Researcher: The target is a 2Fe-2S ferredoxin-type domain-containing protein from Gammaproteobacteria: MARIRINGGPWRKVMPGSSLLGLIKGRGGVPIHTSCGLGSCGSDIVLILSGMEHLSAPFPTELRTLAAEEAPANARLSCVTKLMDGDVEVEVPDYSLEQPAA

The starting binder is a nanobody: QVQLQESGGGLVQAGGSLRLSCAASERLPDLEANGWFRQGPGKEREFAAAIVRFLRMTYYADSVKGRFTISRDNDKNTVYLQMNSLKPDDTAVYYCAADKIAVYRLVYKEEVYDYWGQGTQVTVSS

Structure prediction before any mutation:
């Protein structure tokens, strides 16, 4: 059994092995944007608030992308990350509150 | 253990300005989120402002938006809250808070922050 919670919303039962990107963009999900300059997968960097151990292990390519973006230790690329089992809590950027880059 | 110390509070007339400082015992790049909360007389503590290291996003409560500005100075290891156009309703104890886990829009929630300062009093006279 696998469950996901997005942006503090309700827990949803999901199919084990589903990609985080698919769960975030799918029915009951939230908007996620693509933006030039955020690395190879654009705006699909999400923050894992709990349940990182239930996600597929990052490949070296993902780790390099996250490092290049100076991403936090709890960041993952949603397009290449799968929820294997258990519960995960994720947070997606709120693009309606965009802030200028420094 | 992250330790936070606020300073810069005091008495100020309505319409005035004040800058609060929050000195951190760890380097700011090691802190993913920094926030300011305030508690007025007889009220529950409420969110005022926050800044996230990743993407340099800033957030403000509606009651302070346009008047308060949060910033970080990594060289001085200090988070600031610039408060302009102060009103008597801004009278409160202001607390800085920090966390090592990155968040985006959940920065307004007190439970996100593991580390807290002792607070500094701001009093705005009419």

Where do they meet?

Modeller: With each chain numbered sequentially, the binder's CDR2 lies against target I45, the E70 to P72 loop, L97 and Q99. CDR3 covers target L47, N74 and E91 to D94, while CDR1 touches target P72. All structures and outcomes here are model predictions, so experiments might show something different.

Researcher: Taking that design as the reference, what does Y104E in CDR3 do?

Modeller: It is predicted to bind about as well, so the reference stays. Tyrosine packs against target L47 and E91 to P93. Glutamate gives that up, but keeps the main-chain hydrogen bond to target E91 and adds one to the D94 backbone, which may compensate.

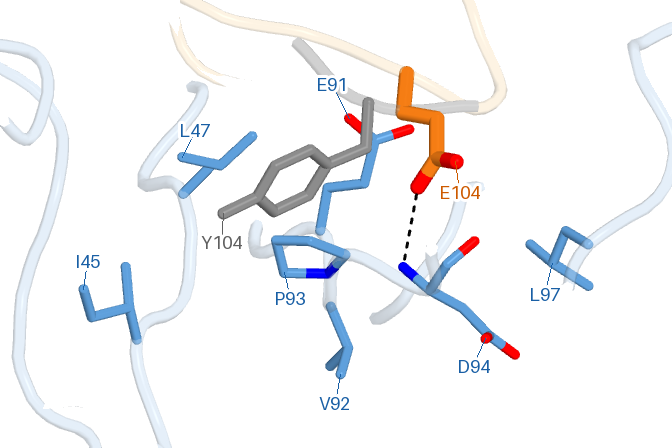
Y104E near target L47 and E91 to D94, with the old side chain gray, the new one orange and target residues blue. Only one of the repeated predictions is pictured each time, with dashes for its possible hydrogen bonds; the text follows the consensus of the predictions, so the two can differ.

Researcher: And R53N, in CDR2?

Modeller: That mutation is predicted to bind worse. Arginine hydrogen-bonds to the backbone of target E70, and asparagine may be too short to reach. The variant has no reliable placement, so this is only an inference.

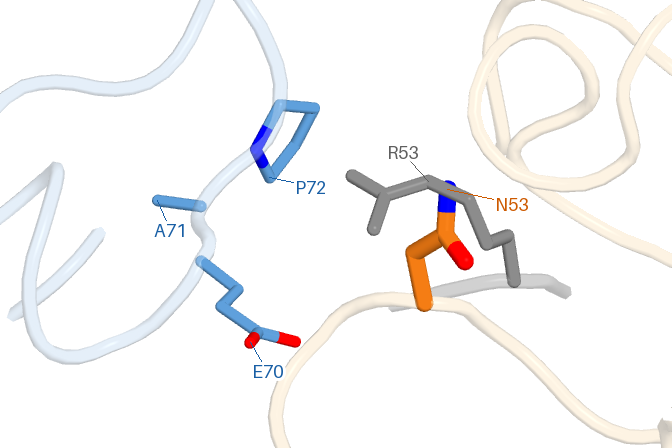
R53N beside target E70, A71 and P72.

Researcher: What about R53L together with V103I in CDR3?

Modeller: The pair is also predicted to bind worse, with no dependable pose. Leucine cannot make arginine's hydrogen bond, and isoleucine enlarges a residue that only grazes target L47, L49 and E91. Their effects can't be separated.

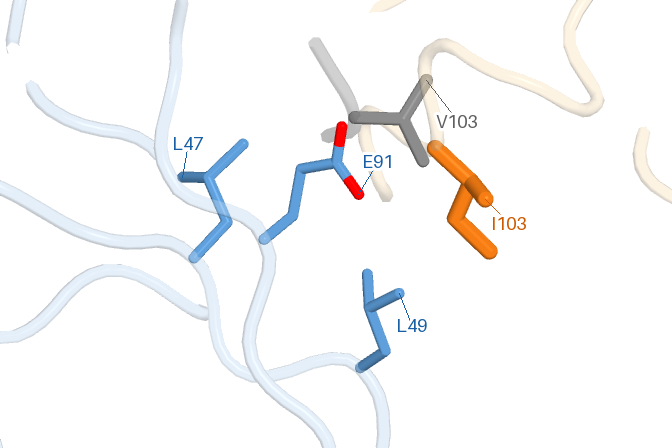
V103I near target L47, L49 and E91.

Researcher: How does F54W in CDR2 fare with Y104T?

Modeller: This design is predicted to bind better and becomes the reference. Phenylalanine rests on target I45 and E70 to P72. Tryptophan leaves E70 but spreads onto L47, P93 and Y95, a largely nonpolar surface suited to a broad ring. Binder T104 gives up L47, hydrogen-bonds to target E91 and the D94 backbone, and still touches P93. The mutations look complementary, but neither can take the credit alone.

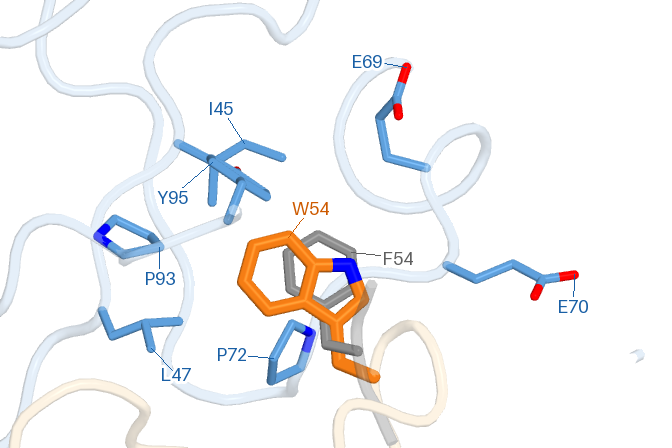
F54W among target I45, L47, P72, P93 and Y95.

Researcher: What happens with Y59F in CDR2?

Modeller: Predicted binding is essentially unchanged, and the mutation isn't kept. Either ring lies against target L97, so the hydroxyl seems dispensable.

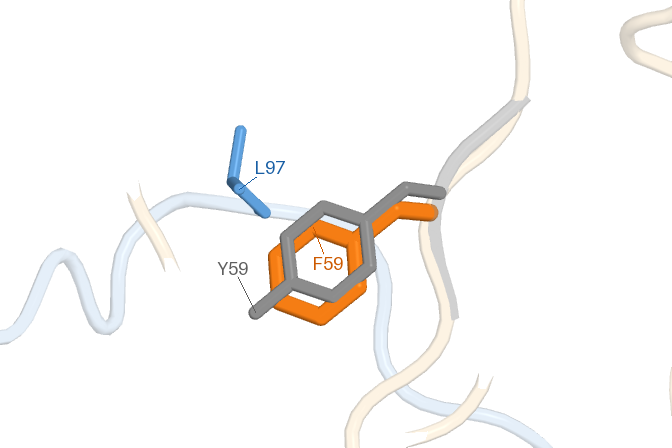
Y59F next to target L97.

Researcher: And V103E?

Modeller: It is predicted to bind far worse. Valine sits lightly against target L47, L49 and E91. No trustworthy pose emerges for glutamate, but a negative charge between leucines and another glutamate is plausibly costly.

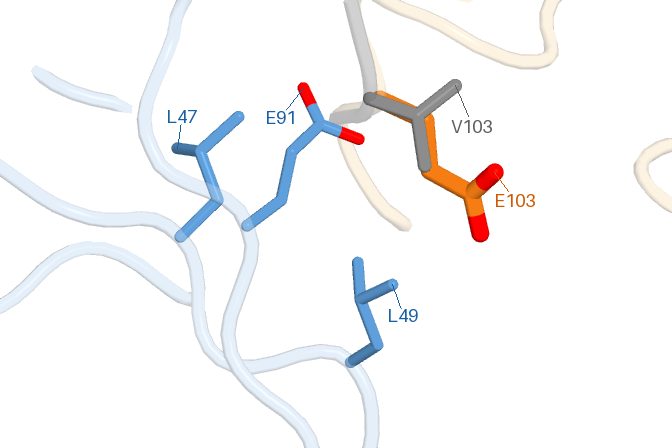
V103E facing target L47, L49 and E91.

Researcher: What does I101A do in CDR3?

Modeller: The alanine variant is predicted to bind worse. Isoleucine contacts target L49 and N74, whereas alanine reaches only N74. The lost hydrophobic contact is the likely cause.

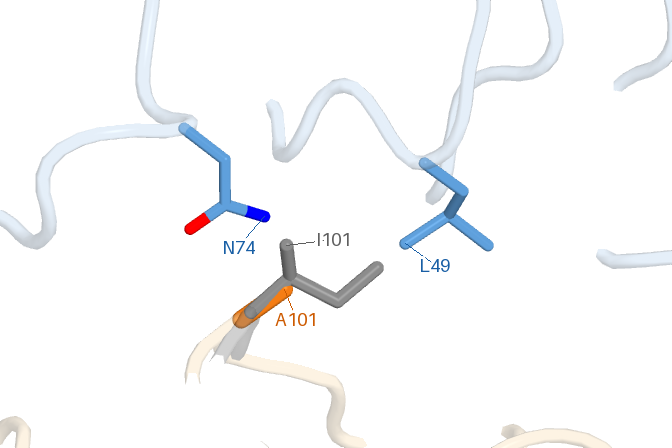
I101A beside target L49 and N74.

Researcher: How about W54L?

Modeller: With leucine, the nanobody is predicted to bind far worse. Tryptophan spans the target from I45 and P72 across to Y95. The variant can't be placed with confidence, but leucine is presumably too small and branched to cover that surface.

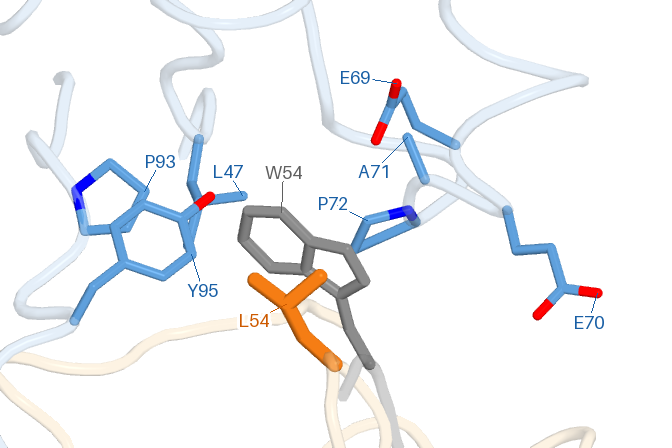
W54L near target L47, P72, P93 and Y95.

Researcher: Suppose E32D in CDR1 is combined with T58Q in CDR2?

Modeller: Together they are predicted to bind far worse. In the reference, binder E32 leans on target P72, while binder T58 pairs backbone to backbone with target E98 and touches P100. Shortening one or lengthening the other could disturb these contacts, but the pose is uncertain and neither can be singled out.

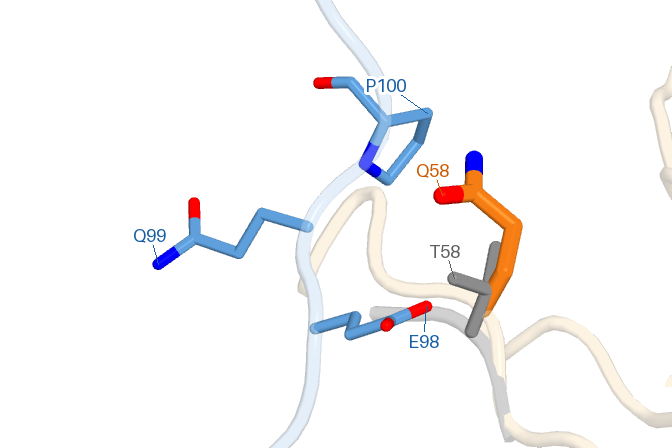
T58Q, with the variant laid onto the earlier design's pose, near target E98, Q99 and P100.

Researcher: What comes of L55N in CDR2?

Modeller: It is predicted to bind worse. Leucine lies against target Y95, while the short, polar asparagine finds no lasting partner, probably for lack of nonpolar surface. Binder Y59 also loses target L97.

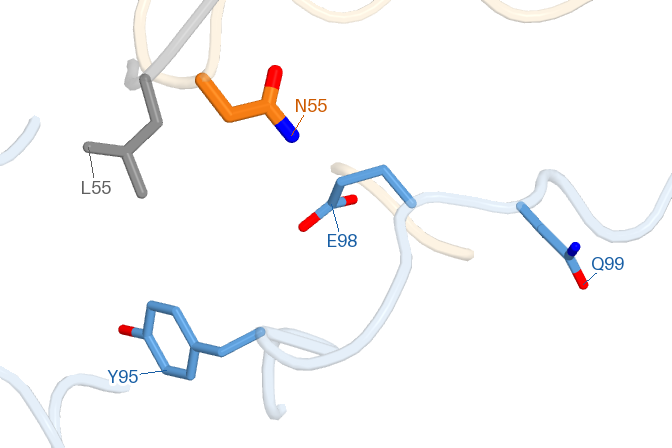
L55N near target Y95, E98 and Q99.

Researcher: And Y59I with T104S?

Modeller: This combination is predicted to bind worse, and its placement is unclear. It removes the ring lying on target L97 and the methyl group of a threonine that touches target P93. Serine retains a hydroxyl, so lost packing at either site may be responsible.

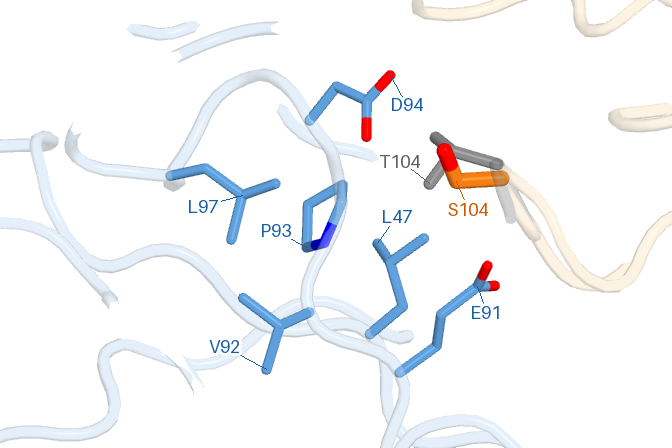
T104S beside target E91, P93 and D94.

Researcher: What does W54M give?

Modeller: Methionine is predicted to bind worse than tryptophan. It keeps target P72, P93 and Y95 but loses I45, L47 and A71. A flexible chain apparently covers only part of what the ring does.

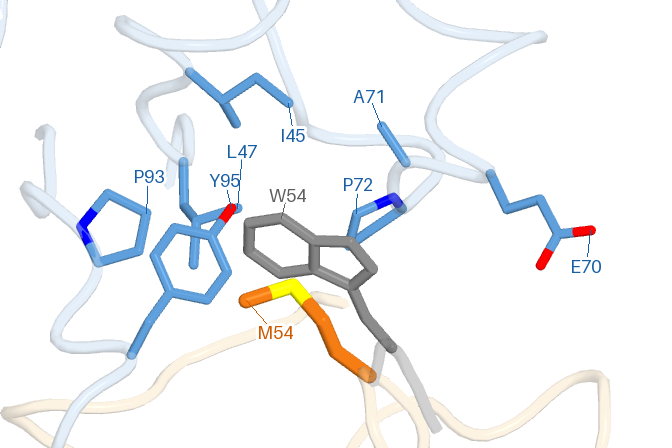
W54M among target I45, L47, P72, P93 and Y95.

Researcher: How does L55R turn out?

Modeller: It is predicted to bind better, making it the new reference. Like leucine, arginine rests on target Y95, but it also forms a salt bridge with target E98. Binder M57 joins in against Y95. A long chain with a charged tip seems to suit these aromatic and acidic neighbours.

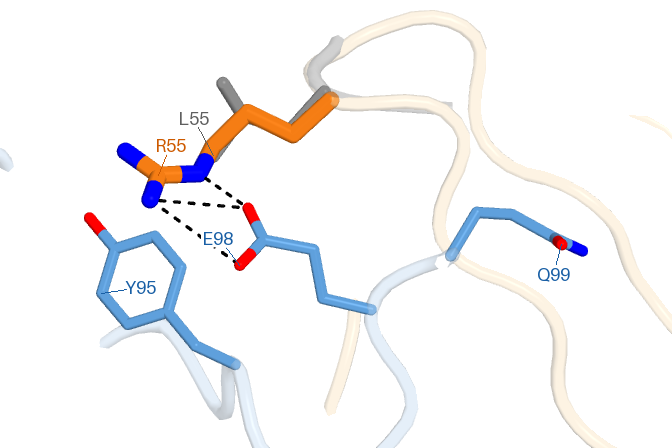
L55R beside target Y95, E98 and Q99.

Researcher: And V103T?

Modeller: That is predicted to bind better too, and is carried forward. Valine only brushes the target, whereas the similarly sized threonine hydrogen-bonds to target E91. Binder R53 also gains a bond to the target A71 backbone. These gains seem to outweigh some lost packing, including binder M57 on target Y95.

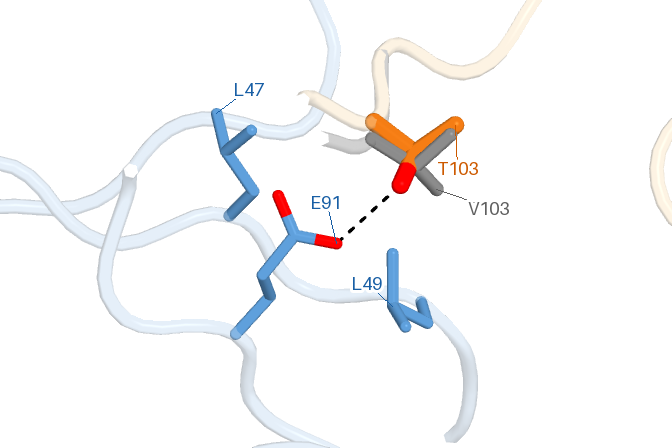
V103T near target L47, L49 and E91.

Researcher: What about R105P in CDR3?

Modeller: The proline variant is predicted to bind far worse. Arginine contacts target N7, E91 and D94, bonds to the V92 backbone, and uses its own main chain to bond with E91. Proline has neither a backbone NH nor a long polar side chain, which probably explains the loss. It just rests against target L49 and E91, and the pose shifts, taking binder E32 off target P72.

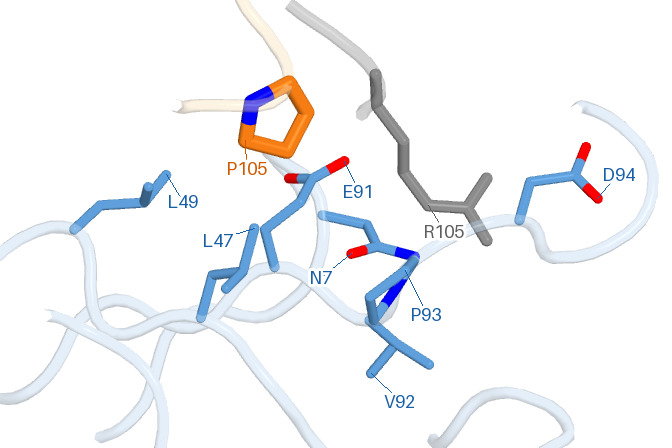
R105P among target N7, L49 and E91 to D94.

Researcher: How does R55W compare?

Modeller: It is predicted to bind far worse. In the current reference, arginine lies on target Y95, though the E98 salt bridge no longer appears. Tryptophan touches Y95 plus P93 and Q99, but binder W54 loses Y95 and binder T104 loses P93. The bulky ring may be crowding its neighbours.

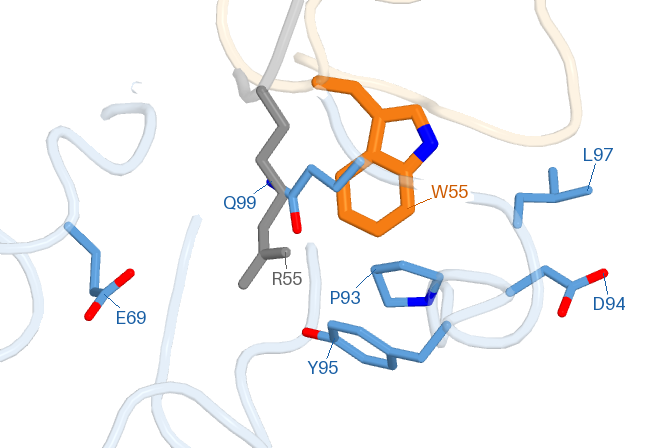
R55W near target P93, Y95 and Q99.

Researcher: And T58V?

Modeller: Binding is predicted to stay much the same, and so the reference stands. Threonine now only skims target L97 and Q99. Valine settles against Q99, apparently to little effect.

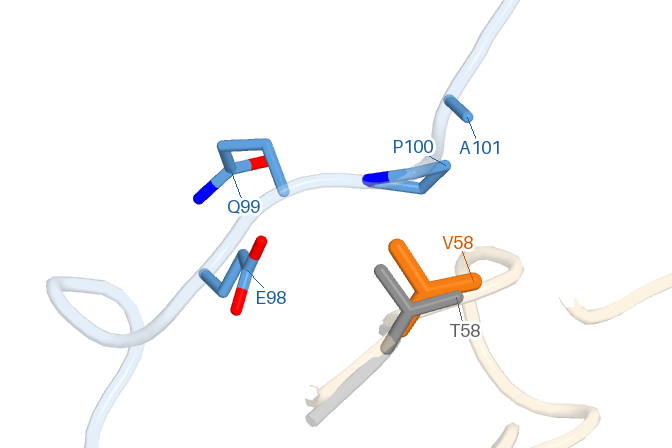
T58V beside target E98, Q99 and P100.

Researcher: What if R53V is paired with T58S?

Modeller: The pair is predicted to bind worse. Valine loses arginine's hydrogen bonds to the target E70 and A71 backbone and makes no stable contact. Serine stays marginal, near target E98 and Q99. Position 53 is the likelier cause, given R53N, although this trial doesn't isolate it.

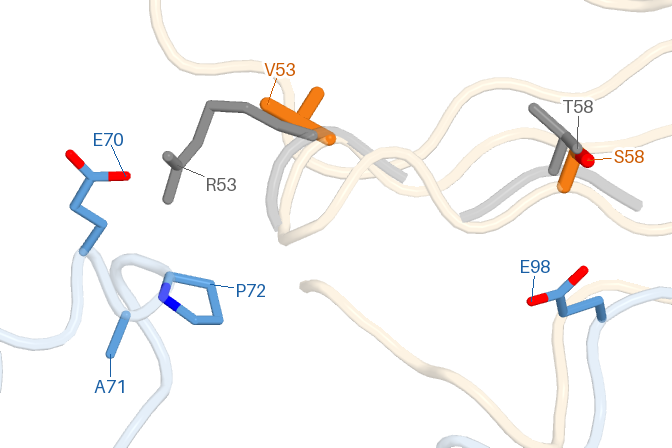
R53V and T58S near target E70 to P72 and E98.

Researcher: What does T104F do?

Modeller: It is predicted to bind far worse. Phenylalanine keeps the main-chain bond to target E91 but loses threonine's other hydrogen bonds, to E91 and the D94 backbone. It moves onto target L47, which binder W54 gives up. The starting design accommodates tyrosine here alongside F54, so the trouble may be competition with the larger W54.

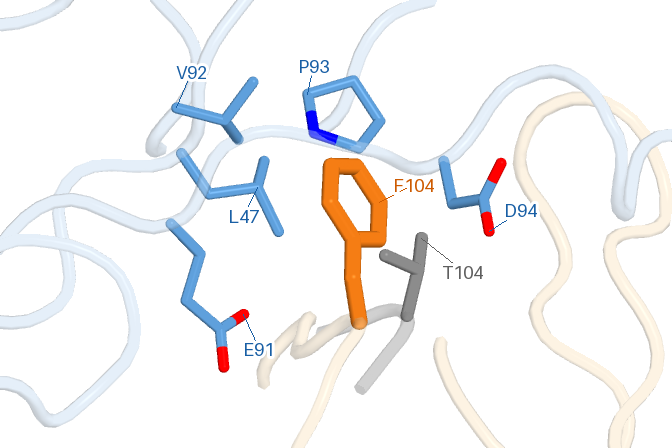
T104F among target L47, E91, P93 and D94.

Researcher: Which design comes out best overall?

Modeller: The one carrying F54W, L55R, V103T and Y104T. It is predicted to bind far better than the start, with moderate confidence in the modelled interface: QVQLQESGGGLVQAGGSLRLSCAASERLPDLEANGWFRQGPGKEREFAAAIVRWRRMTYYADSVKGRFTISRDNDKNTVYLQMNSLKPDDTAVYYCAADKIATTRLVYKEEVYDYWGQGTQVTVSS

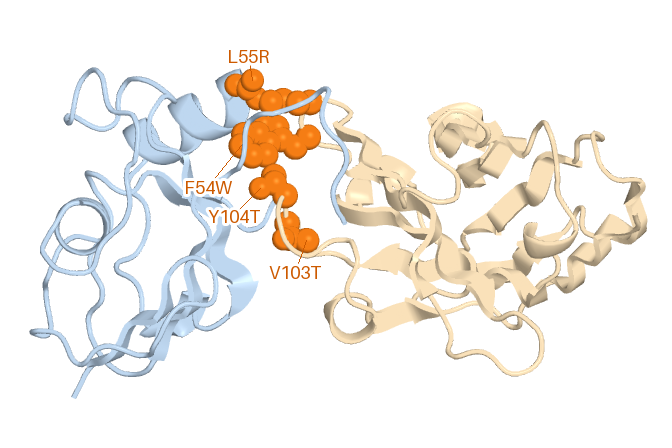
The whole final complex, with the target pale blue, the binder pale orange and side chains that differ from the start as orange spheres.

Researcher: So what does this target want from a binder?

Modeller: In CDR2, the predictions favor a broad aromatic ring at binder position 54, covering target I45, L47, P72, P93 and Y95. They favor arginine on either side, with binder R53 reaching the target E70 and A71 backbone and binder R55 lying on target Y95.

In CDR3, they favor a sizeable hydrophobic residue at 101 against target L49, threonines at 103 and 104 bonding to target E91, and arginine at 105 running along target E91 to D94. Binder positions 58 and 59 tolerate the conservative swaps to valine and phenylalanine, respectively.

The predictions argue against shortening binder 53 or 101, nonaromatic replacements at 54, asparagine at 55, an acid at 103 and proline at 105. With W54 in place, they also disfavor a bulky ring at 55 or 104.